Interviewer: The target is the biotin carboxyl carrier protein of acetyl-CoA carboxylase from Actinomycetes.

Its sequence: MATHEISTPLPGIFYRSPGPGKPPYVSEGDHVDAGQAIGLVEIMKQFSEVKSDVAGVIDEFVVDDLGEVDPGTVIAILTEDQ

The starting antibody Fv, numbered sequentially along each chain: VH: QVQLQESGPGLVKPSETLSLTCTVSGFSISDYNWHWVRQAPGKGLEWLGVIYPNGNTNYNTPFTSRLTISVDTSKNQFSLKLSSVTAADTAVYYCARSLYGGMDHWGQGTLVTVSS VL: EIVLTQSPDFQSVTPKEKVTITCRASQSVSLILHWYQQKPDQSPKLLIKHISTLISGIPSRFSGSGSGTDFTLTINSLEAEDAATYYCQQSSNGLYTFGQGTKLEIK

In silico complex, binder last:
């Protein structure tokens, strides 16, 4: 009962890293804090961080790096801390 | 060209430790999640465990006391140790890779027989 | 623990027919439901991830659907090469579970 979905309210292109050649914000299996950035969405050359609203462990990214997203698209699935 | 190749002894005696290595080519082992899955003759797939890039592991519940998965990044390999084996551990053992859902690359599998 | 139960266990099928295989989870899974094909003496091959996303190189006659606890793999016009065992798999809560498998044979 600890599964949590992180979604984007914005459409655009999803990025795992803050820039070319930089490491990803987080990887599958990493623990994240509430408010921690897990990626970026670009729309019309504007960038918005995708943040986790809960603390937990990233089980799986649903969207690949450079993947297209729509509003409400699930980006990642977590196991929430107790 | 990505390849996963299992290696190790094909015959293990009861009560001993089953030890397998998966050699990965074409990708850095540090970038993906790595799994061991087995299949007893005539049976279905049974997931054993995963190791993540950060070194964390999750093991299937029946195996938590017997299973160790580890990584050697310098050799681009990861390994399985399963202690105290019995005939019930006879199976084909697969290594597999995942990222972004699903196990998208698999080794060819290696049969391990547990017999006296 | 999440158990995946597939139906049927075995099906004898005729080429060009539509085939459906079901997978039922013991509790709701999120999008983490994937399908694999395993031909005799071969490694499993990922067909579909996240319920309905077809893997590159997999023929379009394969499709996936479902939500919550009930999921379906469909082969829309069966070909002889599709004779294999099919598995669903989930990984909610960081533990991976396969269904027991569904074997398809050609009549």
């Amino acid at each position: 009962m600890a599964t949590h979905e992180i979604s984007t309210p914005l459409p655009g292109i999803f990025y795992r890293s803050p820039g070319p050649g930089k490491p990803p914000y987080v990887s599958e299996g990493d623990h994240v804090d509430a408010g921690q950035a897990i990626g970026l969405v670009e729309i019309m050359k504007q960038f918005s961080e995708v943040k986790s609203d809960v603390a937990g462990v990233i089980d799986e990214f649903v969207v690949d790096d450079l993947g297209e997203v729509d509003p409400g698209t699930v980006i990642a699935i977590l196991t929430e801390d107790q | 060209q990505v390849q996963l190749q299992e290696s190790g002894p094909g015959l293990v005696k009861p009560s001993e430790t089953l030890s397998l290595t998966c050699t990965v080519s074409g990708f850095s082992i540090s970038d993906y999640n790595w799994h061991w899955v087995r299949q007893a003759p005539g049976k279905g797939l049974e997931w054993l465990g995963v190791i993540y890039p950060n070194g964390n592991t999750n093991y299937n519940t029946p195996f938590t006391s017997r299973l160790t998965i580890s990584v050697d990044t310098s050799k681009n390999q990861f390994s399985l140790k399963l202690s105290s084996v019995t005939a019930a551990d006879t199976a084909v053992y697969y290594c597999a890779r995942s990222l972004y859902g699903g196990m998208d690359h698999w080794g060819q599998g290696t049969l391990v027989t547990v017999s006296s | 623990e999440i158990v995946l139960t597939q139906s049927p266990d075995f099906q004898s099928v005729t080429p060009k027919e539509k085939v459906t295989i079901t997978c039922r989870a013991s509790q709701s899974v999120s999008l983490i439901l994937h399908w694999y094909q395993q031909k005799p003496d071969q490694s499993p091959k990922l067909l579909i991830k996240h319920i309905s996303t077809l893997i590159s190189g997999i023929p379009s006659r394969f499709s996936g659907s479902g939500s919550g606890t009930d999921f379906t793999l469909t082969i829309n016009s069966l070909e002889a090469e599709d004779a294999a065992t099919y598995y669903c798999q989930q990984s909610s809560n960081g533990l991976y579970t396969f269904g027991q498998g569904t074997k398809l044979e050609i009549k």

All structures and binding changes discussed here are computed predictions, not measurements.

The first round is VH G102H. What does that swap do?

Designer: VH G102, in CDR-H3, only grazes target E60. With histidine there, predicted affinity is far lower, and no reliable binding pose emerges. The loop may need glycine's flexibility or lack room for a ring.

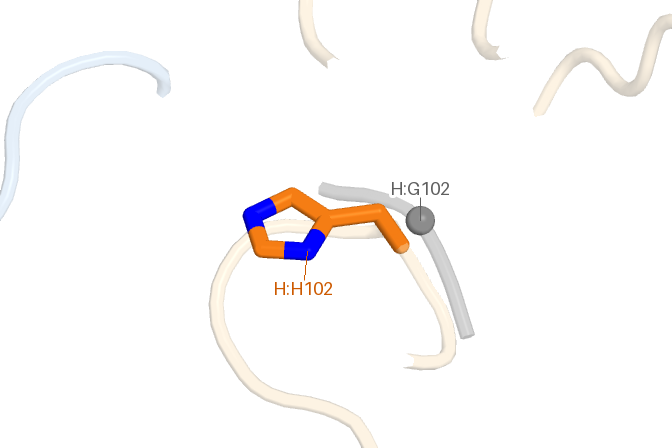
VH G102H, with the old side chain gray and the new one orange; target residues, blue in other close-ups, are too distant to be drawn. In every panel, a dashed line is a polar contact in that particular model; the text goes by what most predictions agree on, which may be fewer bonds.

Interviewer: What about VH G102L together with VL G94K?

Designer: VH G102 lies near target E60, while VL G94, in CDR-L3, brushes target D59 and T79. Predicted affinity is again much lower, with no dependable pose. Crowding at VH 102 would fit both rounds, though the lysine could also contribute.

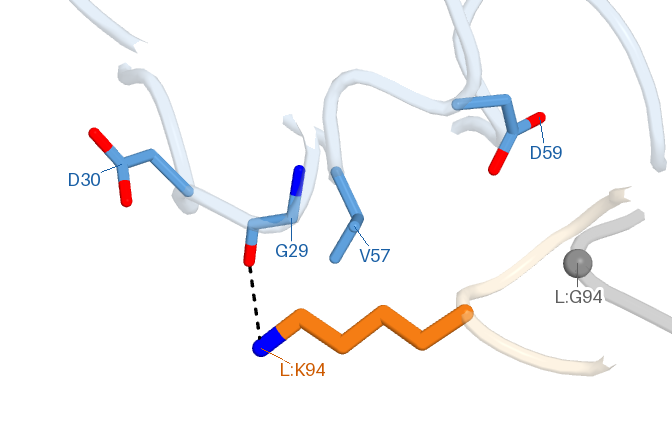
VL G94K with target G29, D30, V57 and D59.

Interviewer: How do VH G101H and VL S30Y fare?

Designer: The backbone of VH G101 hydrogen-bonds to target E60. VL S30, in CDR-L1, bonds to target E5 and rests against it and I77. The pair gives far lower predicted affinity. The histidine merely skims target E60 and D64, and the tyrosine lies against target T3 and E5. Losing both original hydrogen bonds may be the cause, but I can't separate the swaps.

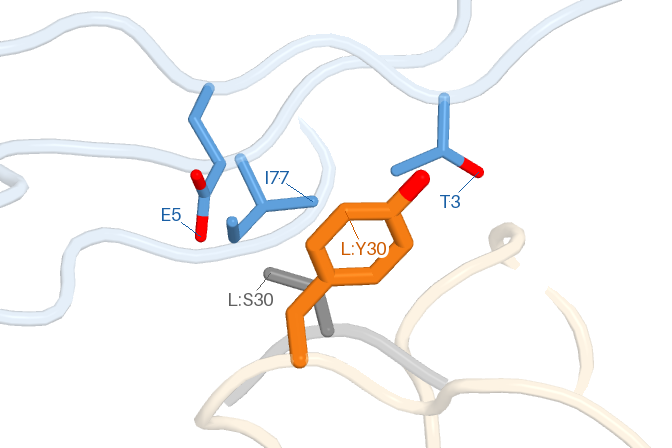
VL S30Y with target T3, E5 and I77.

Interviewer: Next is VH D104N, on its own.

Designer: This CDR-H3 aspartate has no lasting contact with the target. Predicted affinity is higher, so the swap joins the parent, the best design so far. The asparagine makes no steady contact either, but VH Y100 gains a hydrogen bond to the backbone of target D65, while VL S30 loses its packing against target E5. Removing a negative charge plausibly helps against such an acidic surface.

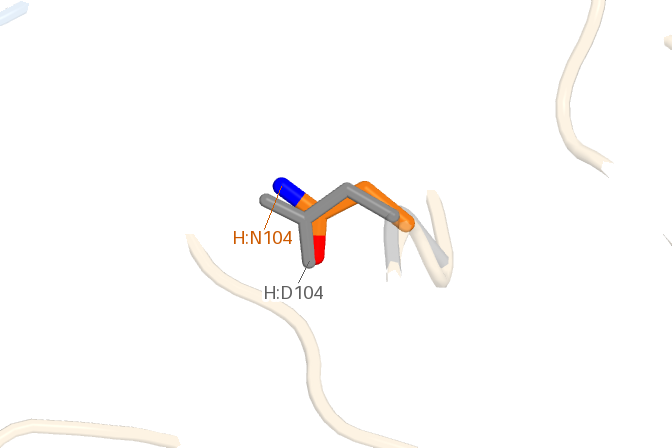
VH D104N, with no target residue near enough to be drawn.

Interviewer: What happens with VH L99R and VH Y100N?

Designer: Both sit in CDR-H3. VH L99 leans on target E28. VH Y100 hydrogen-bonds to target R16 and the D65 backbone, bonds through its own backbone to target E28, and covers target F61, V63 and D64. Predicted affinity is about unchanged, and the parent stays.

The arginine forms a salt bridge with target D64 but comes close to the positive target R16. The asparagine keeps the target E28 bond and reaches the backbone of target F61 and V62. The new attractions may be offset by repulsion and lost packing.

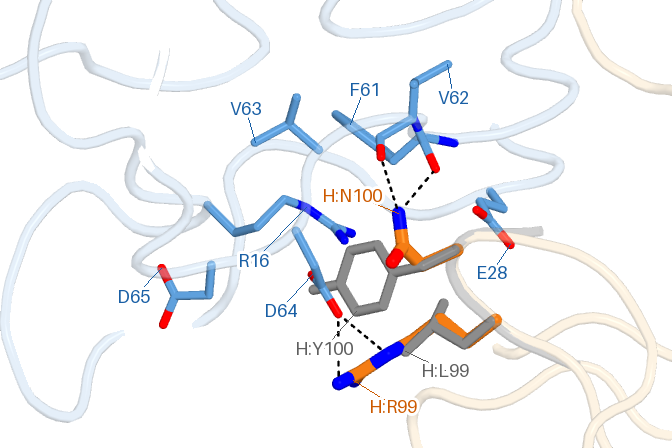
VH L99R and Y100N with target R16, E28 and F61 through D65.

Interviewer: And VH N33Y with VL L31V?

Designer: VH N33, in CDR-H1, hydrogen-bonds to target E28. VL L31, in CDR-L1, sits on a hydrophobic patch of target V62, V74 and I77. Predicted affinity comes out far lower, and the pose is uncertain. Tyrosine may be too large to preserve the bond, or valine too short to cover the patch.

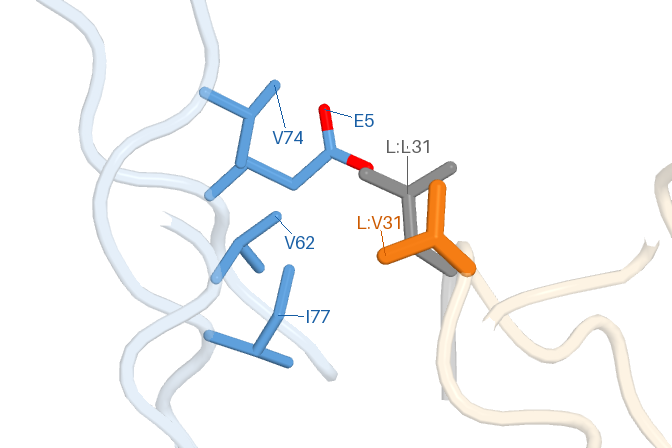
VL L31V with target E5, V62, V74 and I77.

Interviewer: What does VL S91G do?

Designer: In the parent, this CDR-L3 serine has only a glancing contact with target E60. Glycine gives higher predicted affinity and is carried forward. It has no steady contact itself, but VL Y96 now hydrogen-bonds to target E60, perhaps because it has more room. That apparently outweighs the loss of bonds from VL S30 to target E5 and from the VL N93 and G94 backbones to target D59.

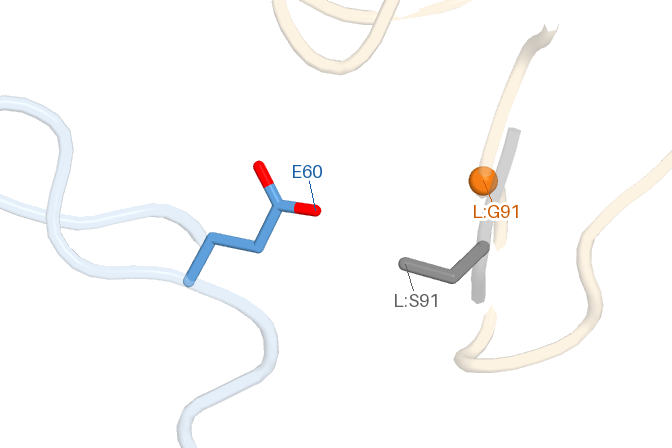
VL S91G with target E60.

Interviewer: The next round pairs VH N54F with VL L31V.

Designer: VH N54, in CDR-H2, hydrogen-bonds to target D30 and the backbone of target G29. VL L31 rests on target V74 and I77. Predicted affinity is much lower. The antibody takes a different pose, with the phenylalanine against target F47 and the valine just reaching target T73. Phenylalanine cannot make the amide's bonds, which may unseat the antibody, although the valine could share responsibility.

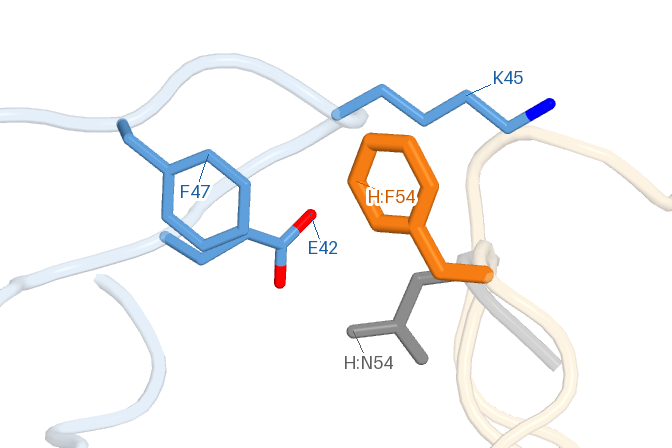
VH N54F, with the old binder laid onto the new pose, beside target E42, K45 and F47.

Interviewer: How about VL I32S?

Designer: This CDR-L1 isoleucine lies against target E60 and I77. Predicted affinity holds roughly level, so the swap isn't kept. Serine hydrogen-bonds to target E60, VL S30 regains target E5, and VL H50 bonds to the target V62 backbone. However, VL Y96 loses its bond to target E60, and packing on target I77 and T79 is lost. It looks like an even trade.

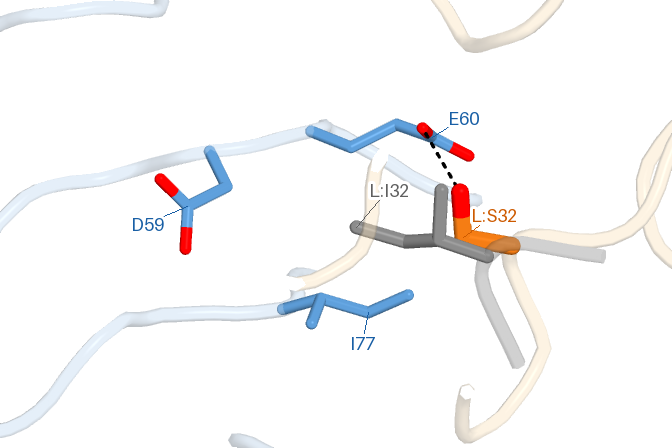
VL I32S with target D59, E60 and I77.

Interviewer: What comes of VH N54D?

Designer: The asparagine holds target D30 and the G29 backbone by hydrogen bonds. Aspartate leaves predicted affinity far lower. Both bonds disappear, and a negative charge now sits beside target D30. The shape is nearly the same, so the likely cause is chemical: a hydrogen-bond donor has become a carboxylate that repels its neighbour.

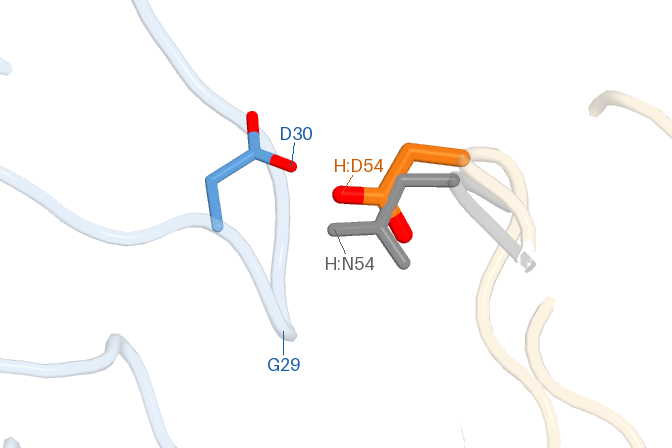
VH N54D with target G29 and D30.

Interviewer: And VH Y52H combined with VH Y100N?

Designer: VH Y52, in CDR-H2, lies over target E28 and G29. VH Y100 bonds to target R16 and, through its backbone, E28, while pressing against target R16, F61 and D64. Predicted affinity is higher, and both swaps enter the parent.

The histidine rests on target G29, and neighbouring VH P53 now meets target S27. The asparagine keeps the bonds to target R16 and E28, adds one to target D64, and still contacts target F61. An amide both donates and accepts hydrogen bonds, which may suit a spot between opposite charges. Neither swap appears alone, though, and VH Y100N beside L99R brings no predicted gain, so the credit belongs to the pair.

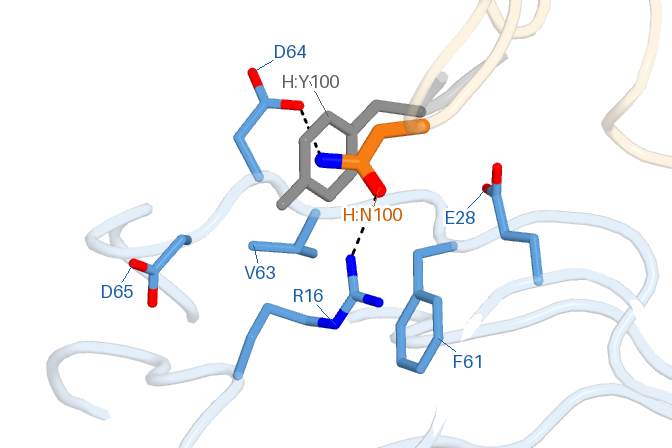
VH Y100N with target R16, E28, F61, V63, D64 and D65.

Interviewer: What does VH N54F do by itself?

Designer: VH N54 still bonds to target D30 and the G29 backbone in this parent. The result is far lower predicted affinity. The ring settles against target S27 and D30 but makes neither bond. Here the swap is isolated, and it suggests that packing cannot replace those polar contacts.

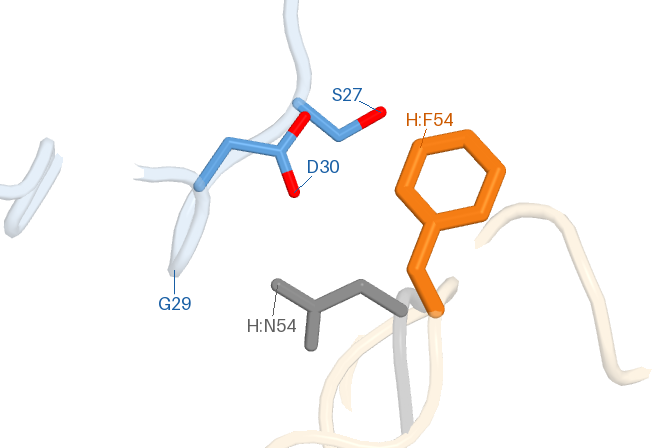
VH N54F with target S27, G29 and D30.

Interviewer: Then VH N54M with VH G101A?

Designer: VH N54 has those same bonds, and VH G101 now lightly contacts target E28, E60 and F61. Predicted affinity ends up much lower. Methionine scarcely reaches target D30, alanine grazes target E60, and VL Y96 loses its bond to that glutamate. New bonds elsewhere, including VH N56 to the target G29 backbone, don't compensate. The missing amide fits the other VH 54 results, but the added methyl may matter too.

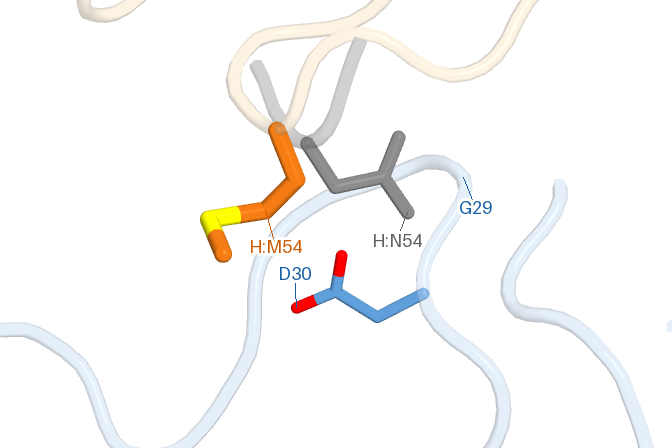
VH N54M with target G29 and D30.

Interviewer: How does VL H50N turn out?

Designer: This CDR-L2 histidine hydrogen-bonds to target E60 and leans on target V62. Predicted affinity is lower, though less drastically than in the previous round. Asparagine only skims both residues. It is probably too short to supply the bond and the packing that the ring provides.

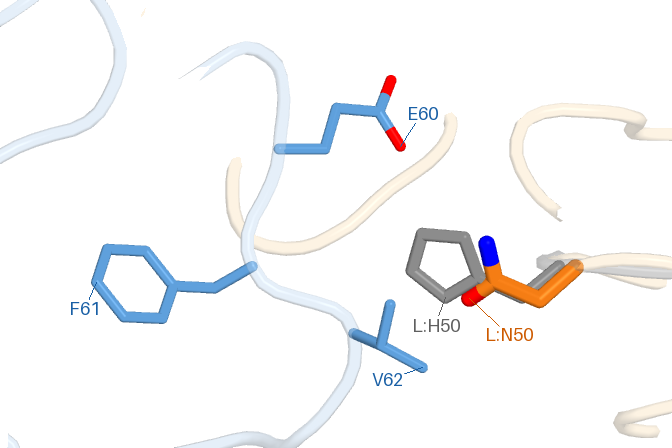
VL H50N with target E60, F61 and V62.

Interviewer: What about VH N33H?

Designer: VH N33 donates a hydrogen bond to target E28. With histidine, predicted affinity is far lower, and there is no trustworthy pose to inspect. Histidine can also donate, so size or geometry is the likelier problem, consistent with the round containing VH N33Y.

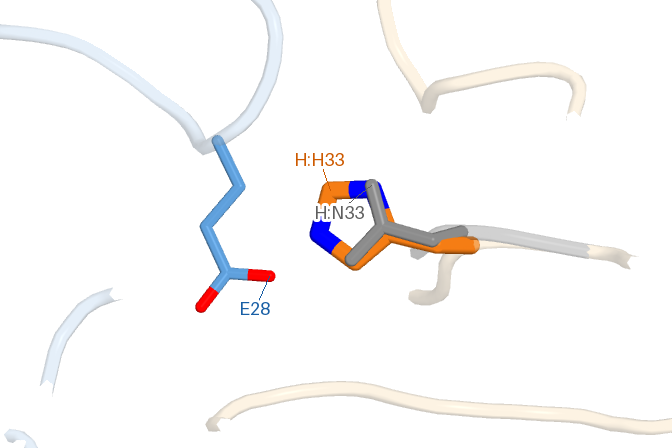
VH N33H with target E28.

Interviewer: Next come VL I32N and VL N93L.

Designer: VL I32 sits against target E60 and I77, and VL N93, in CDR-L3, hydrogen-bonds to target T79. Together the swaps make predicted affinity much lower. The new asparagine contacts target E60, but both it and VL L31 lose target I77. The leucine meets target A2 and bonds to target T79 through its backbone. Farther off, VH N100 loses its bonds to target R16 and D64. The disturbance seems to spread across the interface, and either swap could start it.

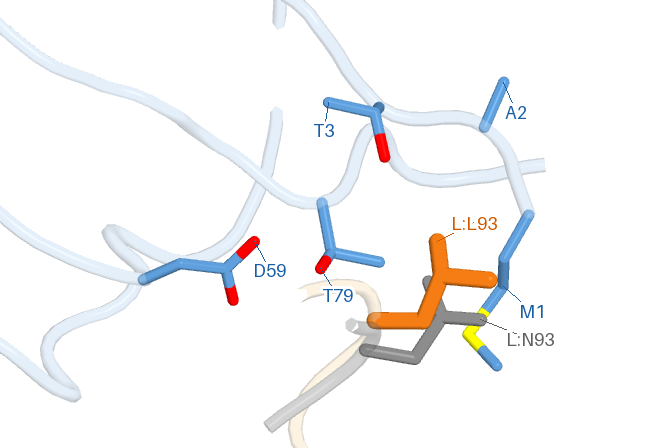
VL N93L with target M1, A2, T3, D59 and T79.

Interviewer: What happens with VH G101F and VL H34K?

Designer: VH G101 brushes target E28, E60 and F61, while VL H34, in CDR-L1, hydrogen-bonds to target E60. Predicted affinity is far lower, with no convincing pose. Lysine could in principle pair with glutamate, but it or the bulky phenylalanine may not fit. There are no contacts to settle which.

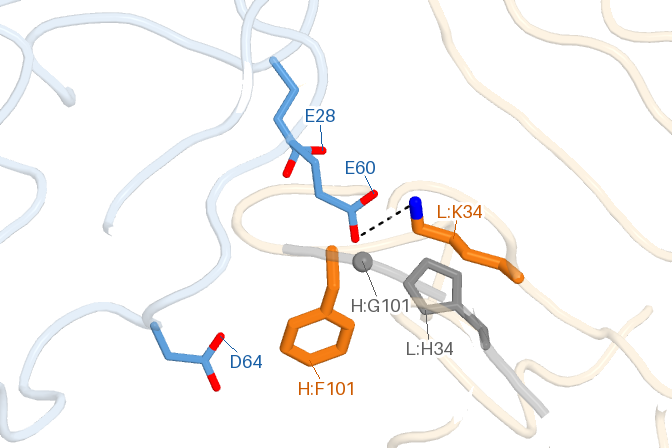
VH G101F and VL H34K with target E28, E60 and D64.

Interviewer: And VH N100M?

Designer: VH N100 bonds to target R16 and D64 by its side chain and to target E28 by its backbone, and touches target F61. Methionine gives much lower predicted affinity. It keeps the backbone bond and lies along target F61, V63 and D64, but the side-chain bonds vanish. So do the salt bridge from framework residue VL K49 to target D64 and the contact of VH P53 with target S27. This position seems to need a hydrogen-bonding group, which both tyrosine and asparagine offer.

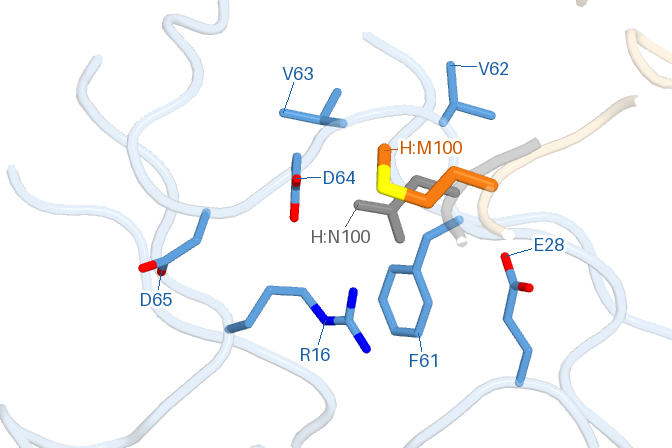
VH N100M with target R16, E28 and F61 through D65.

Interviewer: Which design is best overall?

Designer: The one carrying VH Y52H, Y100N and D104N with VL S91G. Its predicted affinity is far higher than the starting design's, and its interface is modelled with confidence.

Its sequence: VH: QVQLQESGPGLVKPSETLSLTCTVSGFSISDYNWHWVRQAPGKGLEWLGVIHPNGNTNYNTPFTSRLTISVDTSKNQFSLKLSSVTAADTAVYYCARSLNGGMNHWGQGTLVTVSS VL: EIVLTQSPDFQSVTPKEKVTITCRASQSVSLILHWYQQKPDQSPKLLIKHISTLISGIPSRFSGSGSGTDFTLTINSLEAEDAATYYCQQGSNGLYTFGQGTKLEIK

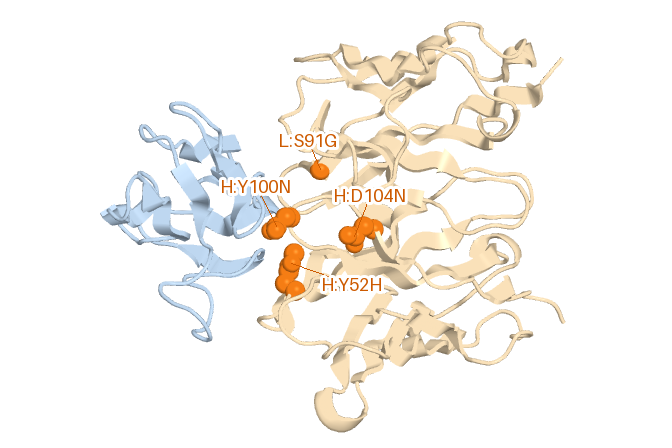
The whole final complex, with the target pale blue, the binder pale orange and side chains that differ from the start as orange spheres.

Interviewer: So what does this target want from a binder?

Designer: The predictions favor compact, uncharged hydrogen-bonding side chains against a mostly acidic surface. Asparagine suits VH 33 at target E28, VH 54 at target G29 and D30, and VH 100 between target R16 and D64, with VL K49 also pairing with that aspartate. Target E60 is held by donor rings: VL H34, H50 and Y96. Beside these, the aliphatic VL L31 and I32 cover the patch of target V62, V74 and I77, although serine is tolerated at VL 32.

They also favor glycine at VL 91 and VH 102, probably at VH 101 too, and asparagine over aspartate at VH 104. They argue against an acid next to target D30, hydrophobic replacements at VH 54 or 100, rings at VH 33, a shorter side chain at VL 50, and added bulk at the CDR-H3 glycines.